The target was Transcription regulator PadR N-terminal domain-containing protein.

Target sequence: MKIENTKAQMRKGVLEYCILSILRDEDAYVAEILDTLKDAKLLVVEGTIYPLLTRLKNAGLLSYRWEESTSGPPRKYYGLTETGKLFLKELSSTWDDLHNAVTKVTTKKTKQDE

Starting nanobody (VHH), numbered sequentially along the chain: EVQLVESGGGLVQPGGSLTLSCAASGSTFRIILMAWYRQAPGKKRELVAGIFSSGEILYMDSVKGRFTISRDNAKNSVYLQMNSLRAEDTAVYYCAAIQKKDFQIYAYWGQGTLVTVSS

Modelled complex:
């Protein structure tokens, strides 16, 4: 497997977790999700975000409603389902375990740690 | 690469009972959630009950106390015991499985089994 394919797959998994986390507290438009990711230095374009949102919606983890716009077509306003909230709780635990394991393996040890 | 096969649907009188079954096959490792959804004519598909690999269970409010979800890990199967059935429980019931594989979330859906509650 090429390293670039592995990076792309890891990035998608992180982005899915981030999207679920953004929607935990408040529903959001796609533009607001993208802005939050940009502020966190995870710059993502619309061509990347829509497939992820579709996958999460098809999994029953999020849903959307149409919101009217005074200046254009209605926009999709996304939020977590009840299933999505519980799934996020499961992912958060798994993510913490992974982060801790990776940090432990990749962090340089000192002599007194033995 | 996960296949889901539902069974157990049918016609039942109000107050009656049915047991739905869903068997998962294929690459079933790391399934985090198995769930039942239903869709009545003209309505959106809605969660009925789910069971997480952690053992945590979720029910929609209208079925609490009447429906019970359970799982047989040895058979990769999930069951929905439906008691005290009402006309509003009439729907096509779908089994779903959500798997985390290769850093991504995959959802699989069965073809559905019809439950009709009618006198």
């Amino acid at each position: 497997m090429k390293i670039e394919n592995t990076k792309a797959q890891m990035r998608k998994g992180v982005l899915e977790y981030c999207i679920l986390s953004i929607l935990r507290d408040e529903d959001a438009y796609v533009a607001e999700i993208l802005d939050t990711l940009k502020d966190a230095k995870l710059l993502v374009v619309e061509g990347t975000i829509y497939p992820l949102l579709t996958r999460l919606k098809n999994a029953g983890l999020l849903s959307y409603r149409w919101e009217e716009s005074t200046s254009g077509p209605p926009r999709k306003y996304y939020g977590l389902t009840e299933t999505g909230k519980l799934f996020l709780k499961e992912l958060s635990s798994t993510w913490d375990d992974l982060h801790n394991a990776v940090t432990k393996v990749t962090t340089k040890k000192t002599k007194q740690d033995e | 690469e996960v296949q889901l096969v539902e069974s157990g649907g049918g016609l039942v009188q109000p107050g009656g009972s049915l047991t739905l079954s869903c068997a998962a096959s294929g690459s079933t490792f790391r399934i985090i959630l198995m769930a039942w959804y239903r869709q009545a004519p003209g309505k959106k598909r809605e969660l009925v009950a789910g069971i997480f690999s952690s053992g945590e269970i979720l029910y929609m409010d209208s079925v609490k106390g009447r429906f019970t979800i359970s799982r047989d890990n040895a058979k990769n199967s999930v069951y929905l015991q439906m008691n005290s059935l009402r006309a509003e429980d009439t729907a096509v019931y779908y089994c779903a499985a959500i798997q985390k594989k290769d850093f991504q979330i995959y959802a699989y859906w069965g073809q559905g089994t019809l439950v009709t509650v009618s006198s």

All structures and binding outcomes described here were predicted computationally rather than measured.

The first step changed the binder's leucine 58 to asparagine in CDR2 and tyrosine 106 to proline in CDR3. The variant was a poorer predicted binder than the start, which remained the parent sequence. Leu58 had rested against the target's Glu82, Thr83 and Leu86, while Tyr106 had only grazed target Arg55. The variant could not be placed reliably on the target. Asparagine may have weakened the nonpolar packing, or proline may have distorted the loop, but their effects could not be separated.

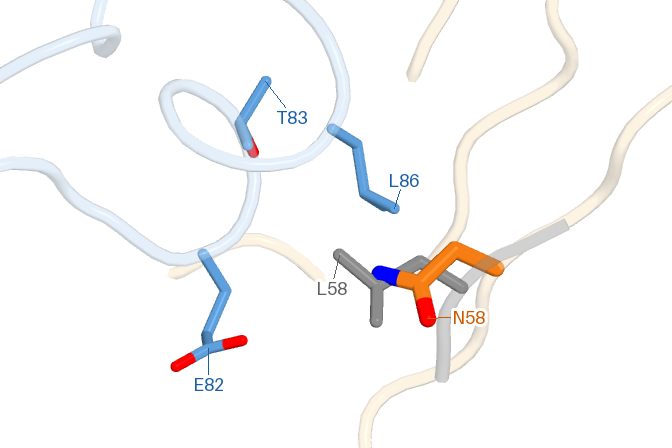
Leucine 58 to asparagine, with the old side chain in gray, the new one in orange, and target Glu82, Thr83 and Leu86 in blue. These views use one predicted model apiece and draw its polar contacts as dashes; the discussion ignores those that don't recur across predictions.

Step two changed aspartate 102 to serine in the binder's CDR3. This was expected to reduce affinity and was not kept. Asp102 had made only glancing contact with target Gln9, yet the serine variant had no dependable bound arrangement. The contacts did not explain the loss.

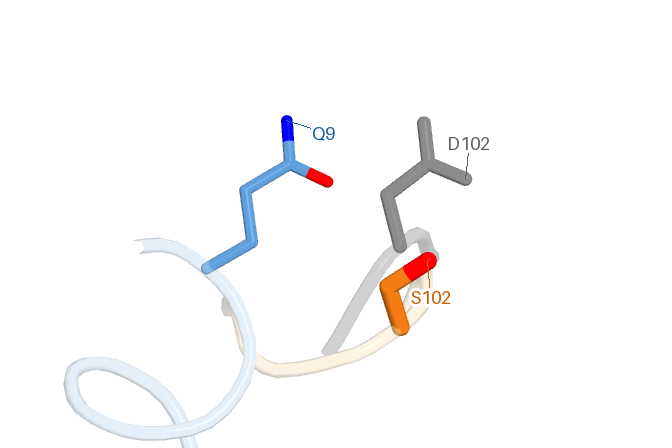
Aspartate 102 to serine near target Gln9, with the variant laid onto the parent's pose.

In step three, changing the binder's phenylalanine 52 to tyrosine gave a poorer predicted binder, so phenylalanine stayed. Its ring, in CDR2, had lain against Leu86 and Phe87 on a target helix. Tyrosine adds only a hydroxyl, but burying that group without a hydrogen-bond partner is costly. That was a possible cause, although the variant's placement was too uncertain to confirm it.

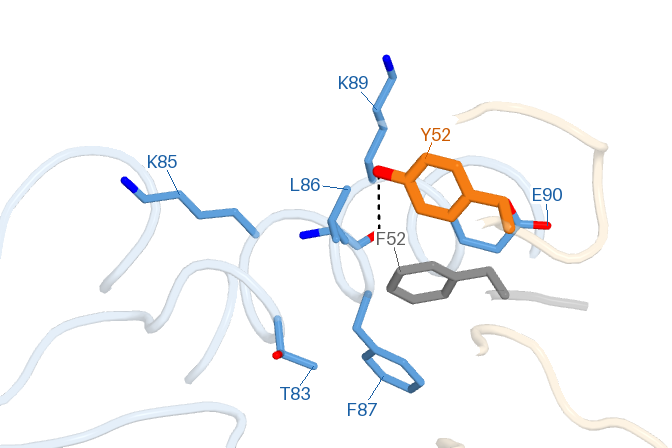
Phenylalanine 52 to tyrosine beside target Thr83, Leu86, Phe87 and Glu90.

Step four changed the same residue, phenylalanine 52, to arginine. Predicted binding fell, no convincing complex emerged, and the parent sequence stood. A flexible, charged side chain was probably a poor substitute for a ring against target Leu86 and Phe87. Both replacements suggested that this patch preferred a wholly nonpolar partner.

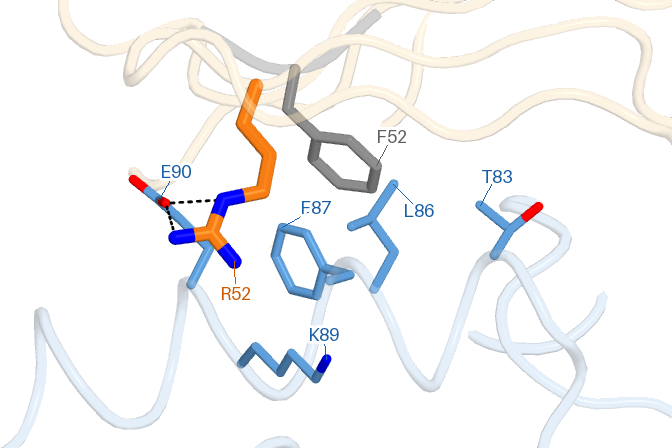
Phenylalanine 52 to arginine beside target Leu86, Phe87, Lys89 and Glu90.

The fifth step, phenylalanine 103 to isoleucine in the binder's CDR3, was expected to reduce affinity and was dropped. Phe103 had leaned on target Met10, and the variant gave no trustworthy contacts for comparison. Since isoleucine is also hydrophobic, the size or flat shape of the ring probably mattered.

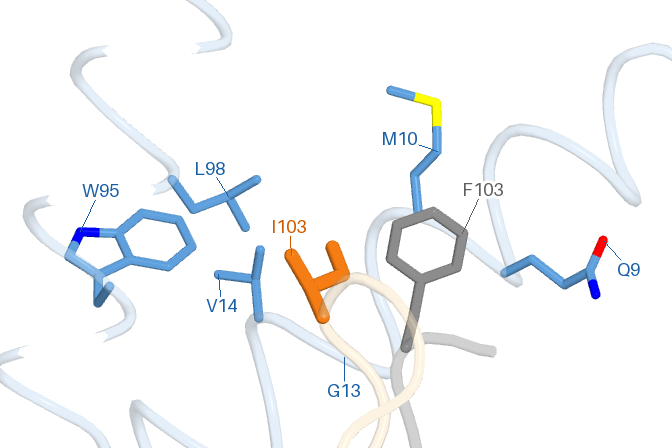
Phenylalanine 103 to isoleucine among target Met10, Gly13, Val14, Trp95 and Leu98.

Step six changed leucine 33 to tyrosine in the binder's CDR1. The result was a far better predicted binder and became the parent sequence. Leucine had scarcely reached target Thr83, whereas tyrosine both packed against it and formed a hydrogen bond with it. Threonine offers a methyl group and a hydroxyl, so a longer aromatic side chain with a polar tip plausibly suited both. Elsewhere, binder Gln104 gained contact with target Glu16.

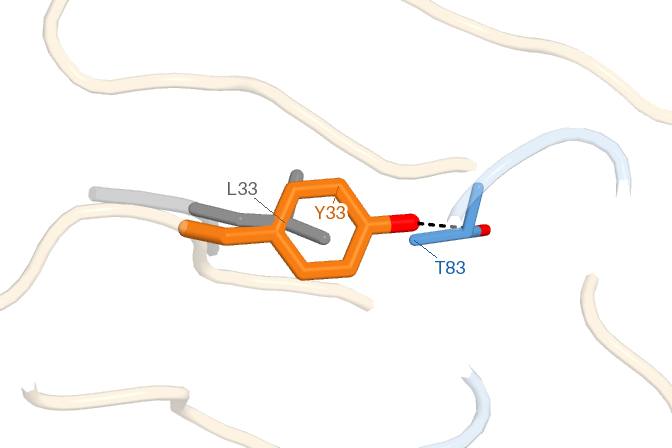
Leucine 33 to tyrosine next to target Thr83.

In step seven, glutamate 56 to asparagine in the binder's CDR2 left predicted affinity about the same and was not adopted. Glu56 had touched target Leu86 while sitting near the negative charge of target Glu90. Asparagine hydrogen-bonded to Glu90 instead, and binder Gln104 gained a hydrogen bond to target Glu16. The lost packing may have offset these gains, or the new bonds may have offered little over bonds to water.

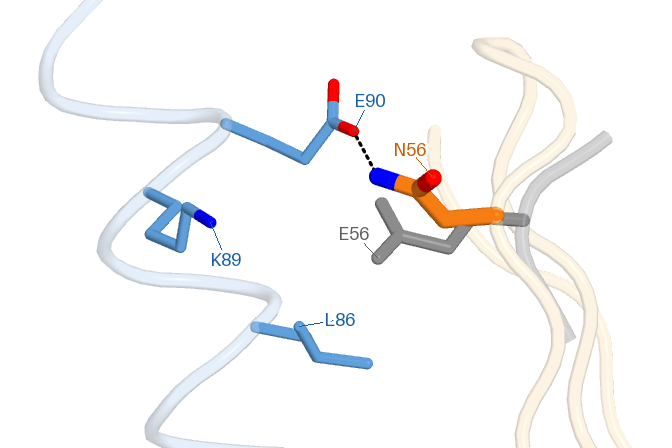
Glutamate 56 to asparagine near target Leu86, Lys89 and Glu90.

Step eight combined aspartate 102 to asparagine with isoleucine 105 to lysine, both in the binder's CDR3. The pair was expected to reduce affinity sharply and was discarded. Asp102 had only brushed target Gln9. Ile105, however, had made backbone hydrogen bonds to target Glu16 and Arg55 while nestling against target Leu61 and Phe87. No reliable pose was found for the variant. A charge in that nonpolar patch could have dislodged the loop and its backbone bonds, but position 102 had already proved sensitive and may have contributed.

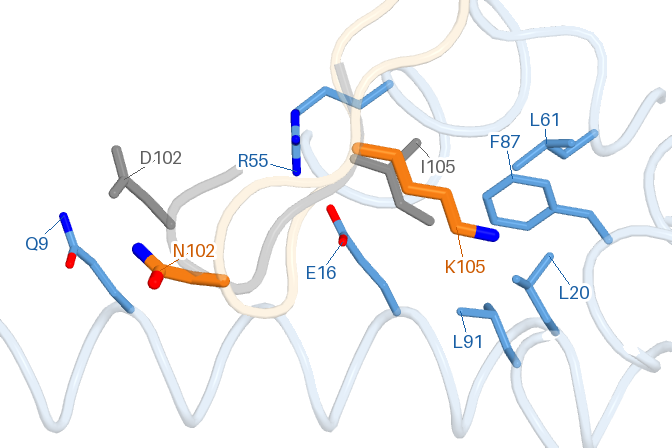
Isoleucine 105 to lysine and aspartate 102 to asparagine, laid onto the parent's pose, with target Gln9, Glu16, Arg55, Leu61 and Phe87.

The ninth step changed the binder's tyrosine 33 back to leucine and glutamine 104 to valine. This variant was a poorer predicted binder, and the parent sequence was retained. Leu33 lost the hydrogen bond and nearly all contact with target Thr83. Gln104 had lain against target Lys12, Glu16 and Arg55, whereas valine met Gln9 and Lys12. Packing against target Glu90 also passed from binder Phe52 to Ile32. Step six made the loss of tyrosine a likely cause, while valine's own effect remained unknown.

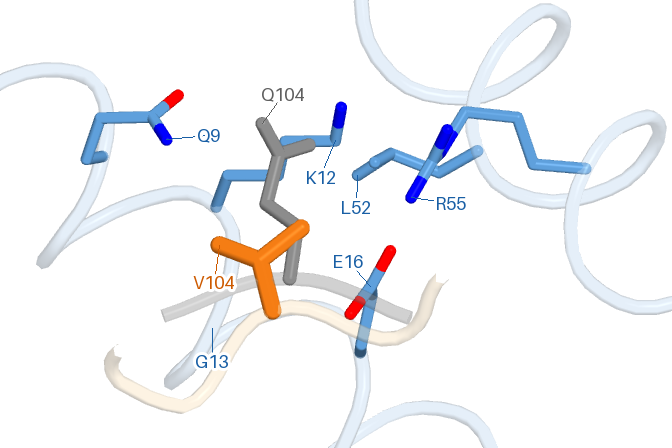
Glutamine 104 to valine among target Gln9, Lys12, Glu16 and Arg55.

Step ten, isoleucine 98 to leucine in the binder's CDR3, was expected to enhance affinity and was carried forward. Both side chains touched the same target residues, Ala59, Leu61 and Phe87, so the contacts alone did not explain the gain. Leucine branches one carbon farther from the backbone and may have fitted this hydrophobic surface more comfortably.

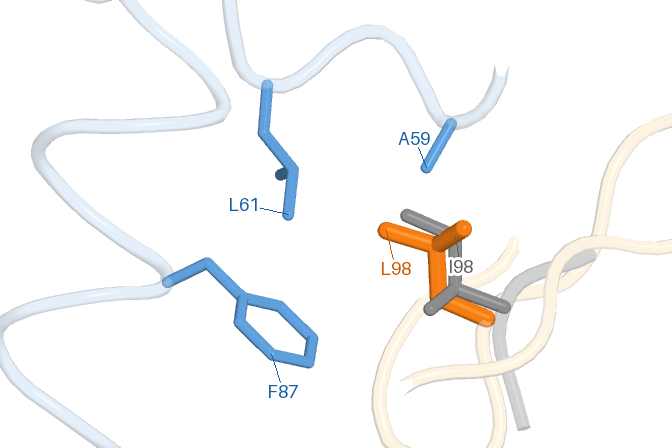
Isoleucine 98 to leucine beside target Ala59, Leu61 and Phe87.

Step eleven paired lysine 100 to valine with glutamine 104 to arginine in the binder's CDR3. Together they made a better predicted binder, and both entered the parent sequence. Lys100 had contacted target Leu91, and valine kept that contact while adding Phe87, a reasonable match of nonpolar groups. Gln104 had rested on target Lys12 in the preceding model. Arginine lay along Lys12 and Arg55, hydrogen-bonded to Gln9 and formed a salt bridge with Glu16, all on the target. These attractions may have compensated for the nearby positive charges of Lys12 and Arg55, but neither change could be credited alone.

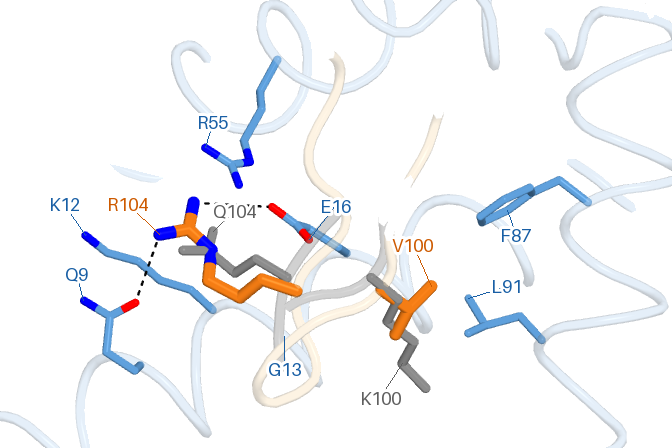
Glutamine 104 to arginine and lysine 100 to valine, with target Gln9, Lys12, Glu16, Arg55, Phe87 and Leu91.

In step twelve, changing the binder's glutamate 56 to aspartate made no clear difference to predicted binding, and glutamate stayed. The shorter side chain gave up contact with target Leu86 and lay near the like charge of Glu90, while binder Arg104 gained packing against target Gln9. The contact between position 56 and Leu86 seemed to count for little.

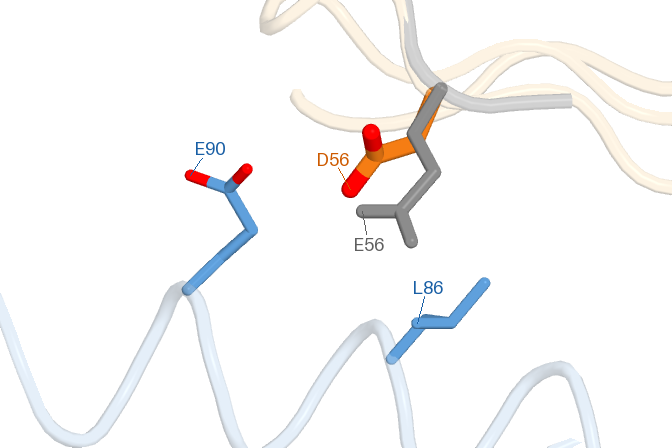
Glutamate 56 to aspartate near target Leu86 and Glu90.

Step thirteen changed the binder's aspartate 102 to glutamate. Expected affinity was essentially unchanged, so the parent sequence stood. Aspartate had skimmed target Gln9, and glutamate only skimmed Thr6, Gln9 and Met10. Elsewhere, target Glu90 gained contact with binder Phe52 and lay close to the like charge of binder Glu56. Both variants with a neutral residue at 102 had fared worse, though one carried a second change, so negative charge may have mattered here even without close contacts.

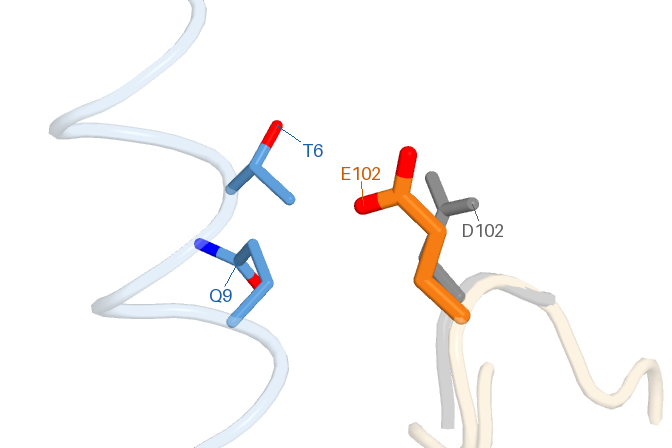
Aspartate 102 to glutamate near target Thr6 and Gln9.

The fourteenth step, isoleucine 32 to leucine in the binder's CDR1, produced a comparable predicted binder and was not kept. Either residue sat against target Phe87, and binder Arg104 again picked up packing with target Gln9. Unlike position 98, this site appeared indifferent to where the side chain branched.

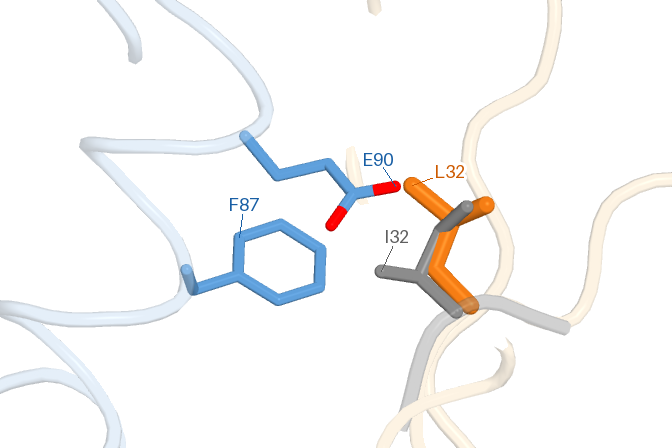
Isoleucine 32 to leucine beside target Phe87 and Glu90.

Step fifteen changed the binder's glutamate 56 to glutamine. Predicted affinity held roughly level, and the parent sequence was retained. Glutamine preserved the contact with target Leu86 without the charge, and binder Phe52 gained contact with target Glu90. With asparagine, aspartate and glutamine all tolerated, neither charge nor exact length seemed important at position 56.

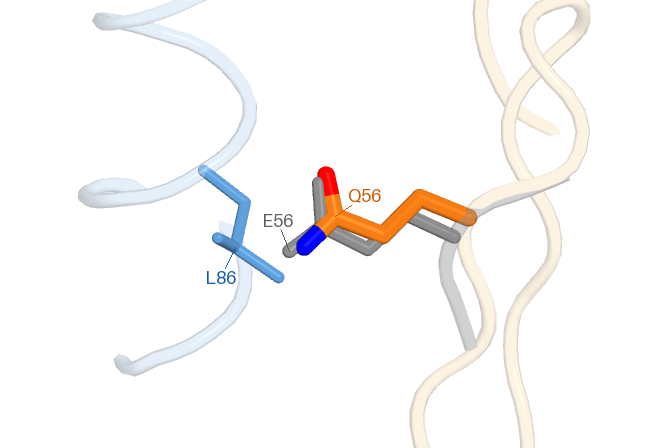
Glutamate 56 to glutamine next to target Leu86.

In step sixteen, the binder's arginine 104 was changed to glycine. This was expected to reduce affinity, so arginine stayed. Glycine made only faint contact with target Gly13 and Glu16, losing the salt bridge to Glu16, the hydrogen bond to Gln9 and the packing along Lys12 and Arg55. A new contact between binder Phe52 and target Glu90 did not make up the difference. The arginine side chain probably contributed, although glycine may also have loosened the loop.

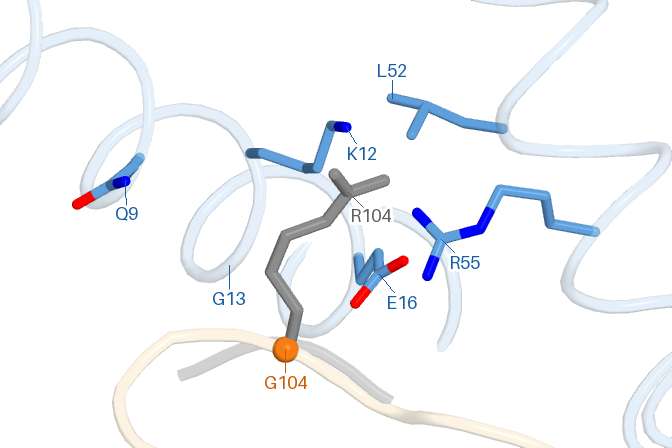
Arginine 104 to glycine among target Gln9, Lys12, Gly13, Glu16 and Arg55.

The best design overall came from step eleven. It carried leucine 33 to tyrosine, isoleucine 98 to leucine, lysine 100 to valine and glutamine 104 to arginine. It was a far better predicted binder than the start, with a confidently modelled interface.

Final sequence: EVQLVESGGGLVQPGGSLTLSCAASGSTFRIIYMAWYRQAPGKKRELVAGIFSSGEILYMDSVKGRFTISRDNAKNSVYLQMNSLRAEDTAVYYCAALQVKDFRIYAYWGQGTLVTVSS

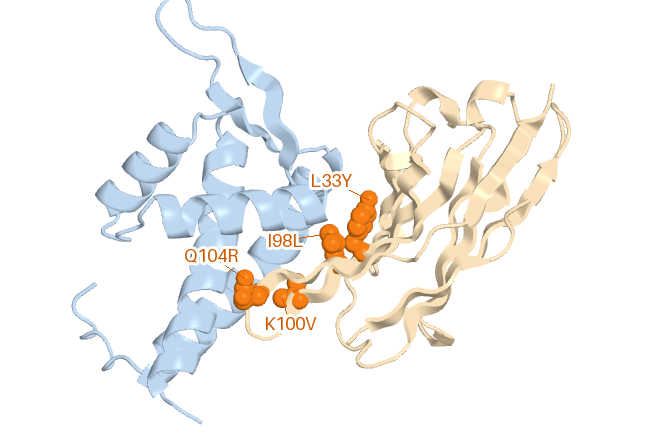
The whole final complex, with the target in pale blue, the binder in pale orange and the side chains that differ from the start as orange spheres.

Taken together, the predictions favored nonpolar cover for the target surface around Phe87, including Ala59, Leu61, Leu86 and Leu91. The binder supplied this through the ring of Phe52 and aliphatic side chains at 32, 58, 98, 100 and 105, with leucine preferred over isoleucine at 98. An aromatic ring was also favored at binder position 103, which lay against target Met10, Trp95 and Leu98 in the final model.

The favored polar contacts were binder Tyr33 with target Thr83, binder Arg104 with target Gln9 and Glu16, and the backbone of binder Ile105 with target Glu16 and Arg55. An acidic residue appeared preferable at binder position 102, whereas 56 accepted every polar replacement tried. The predictions argued against a polar or charged group at 52, loss of the ring at 33 or 103, serine at 102 and glycine at 104. Lysine at 105, asparagine at 58 and proline at 106 were also suspect, though each was seen only alongside another change.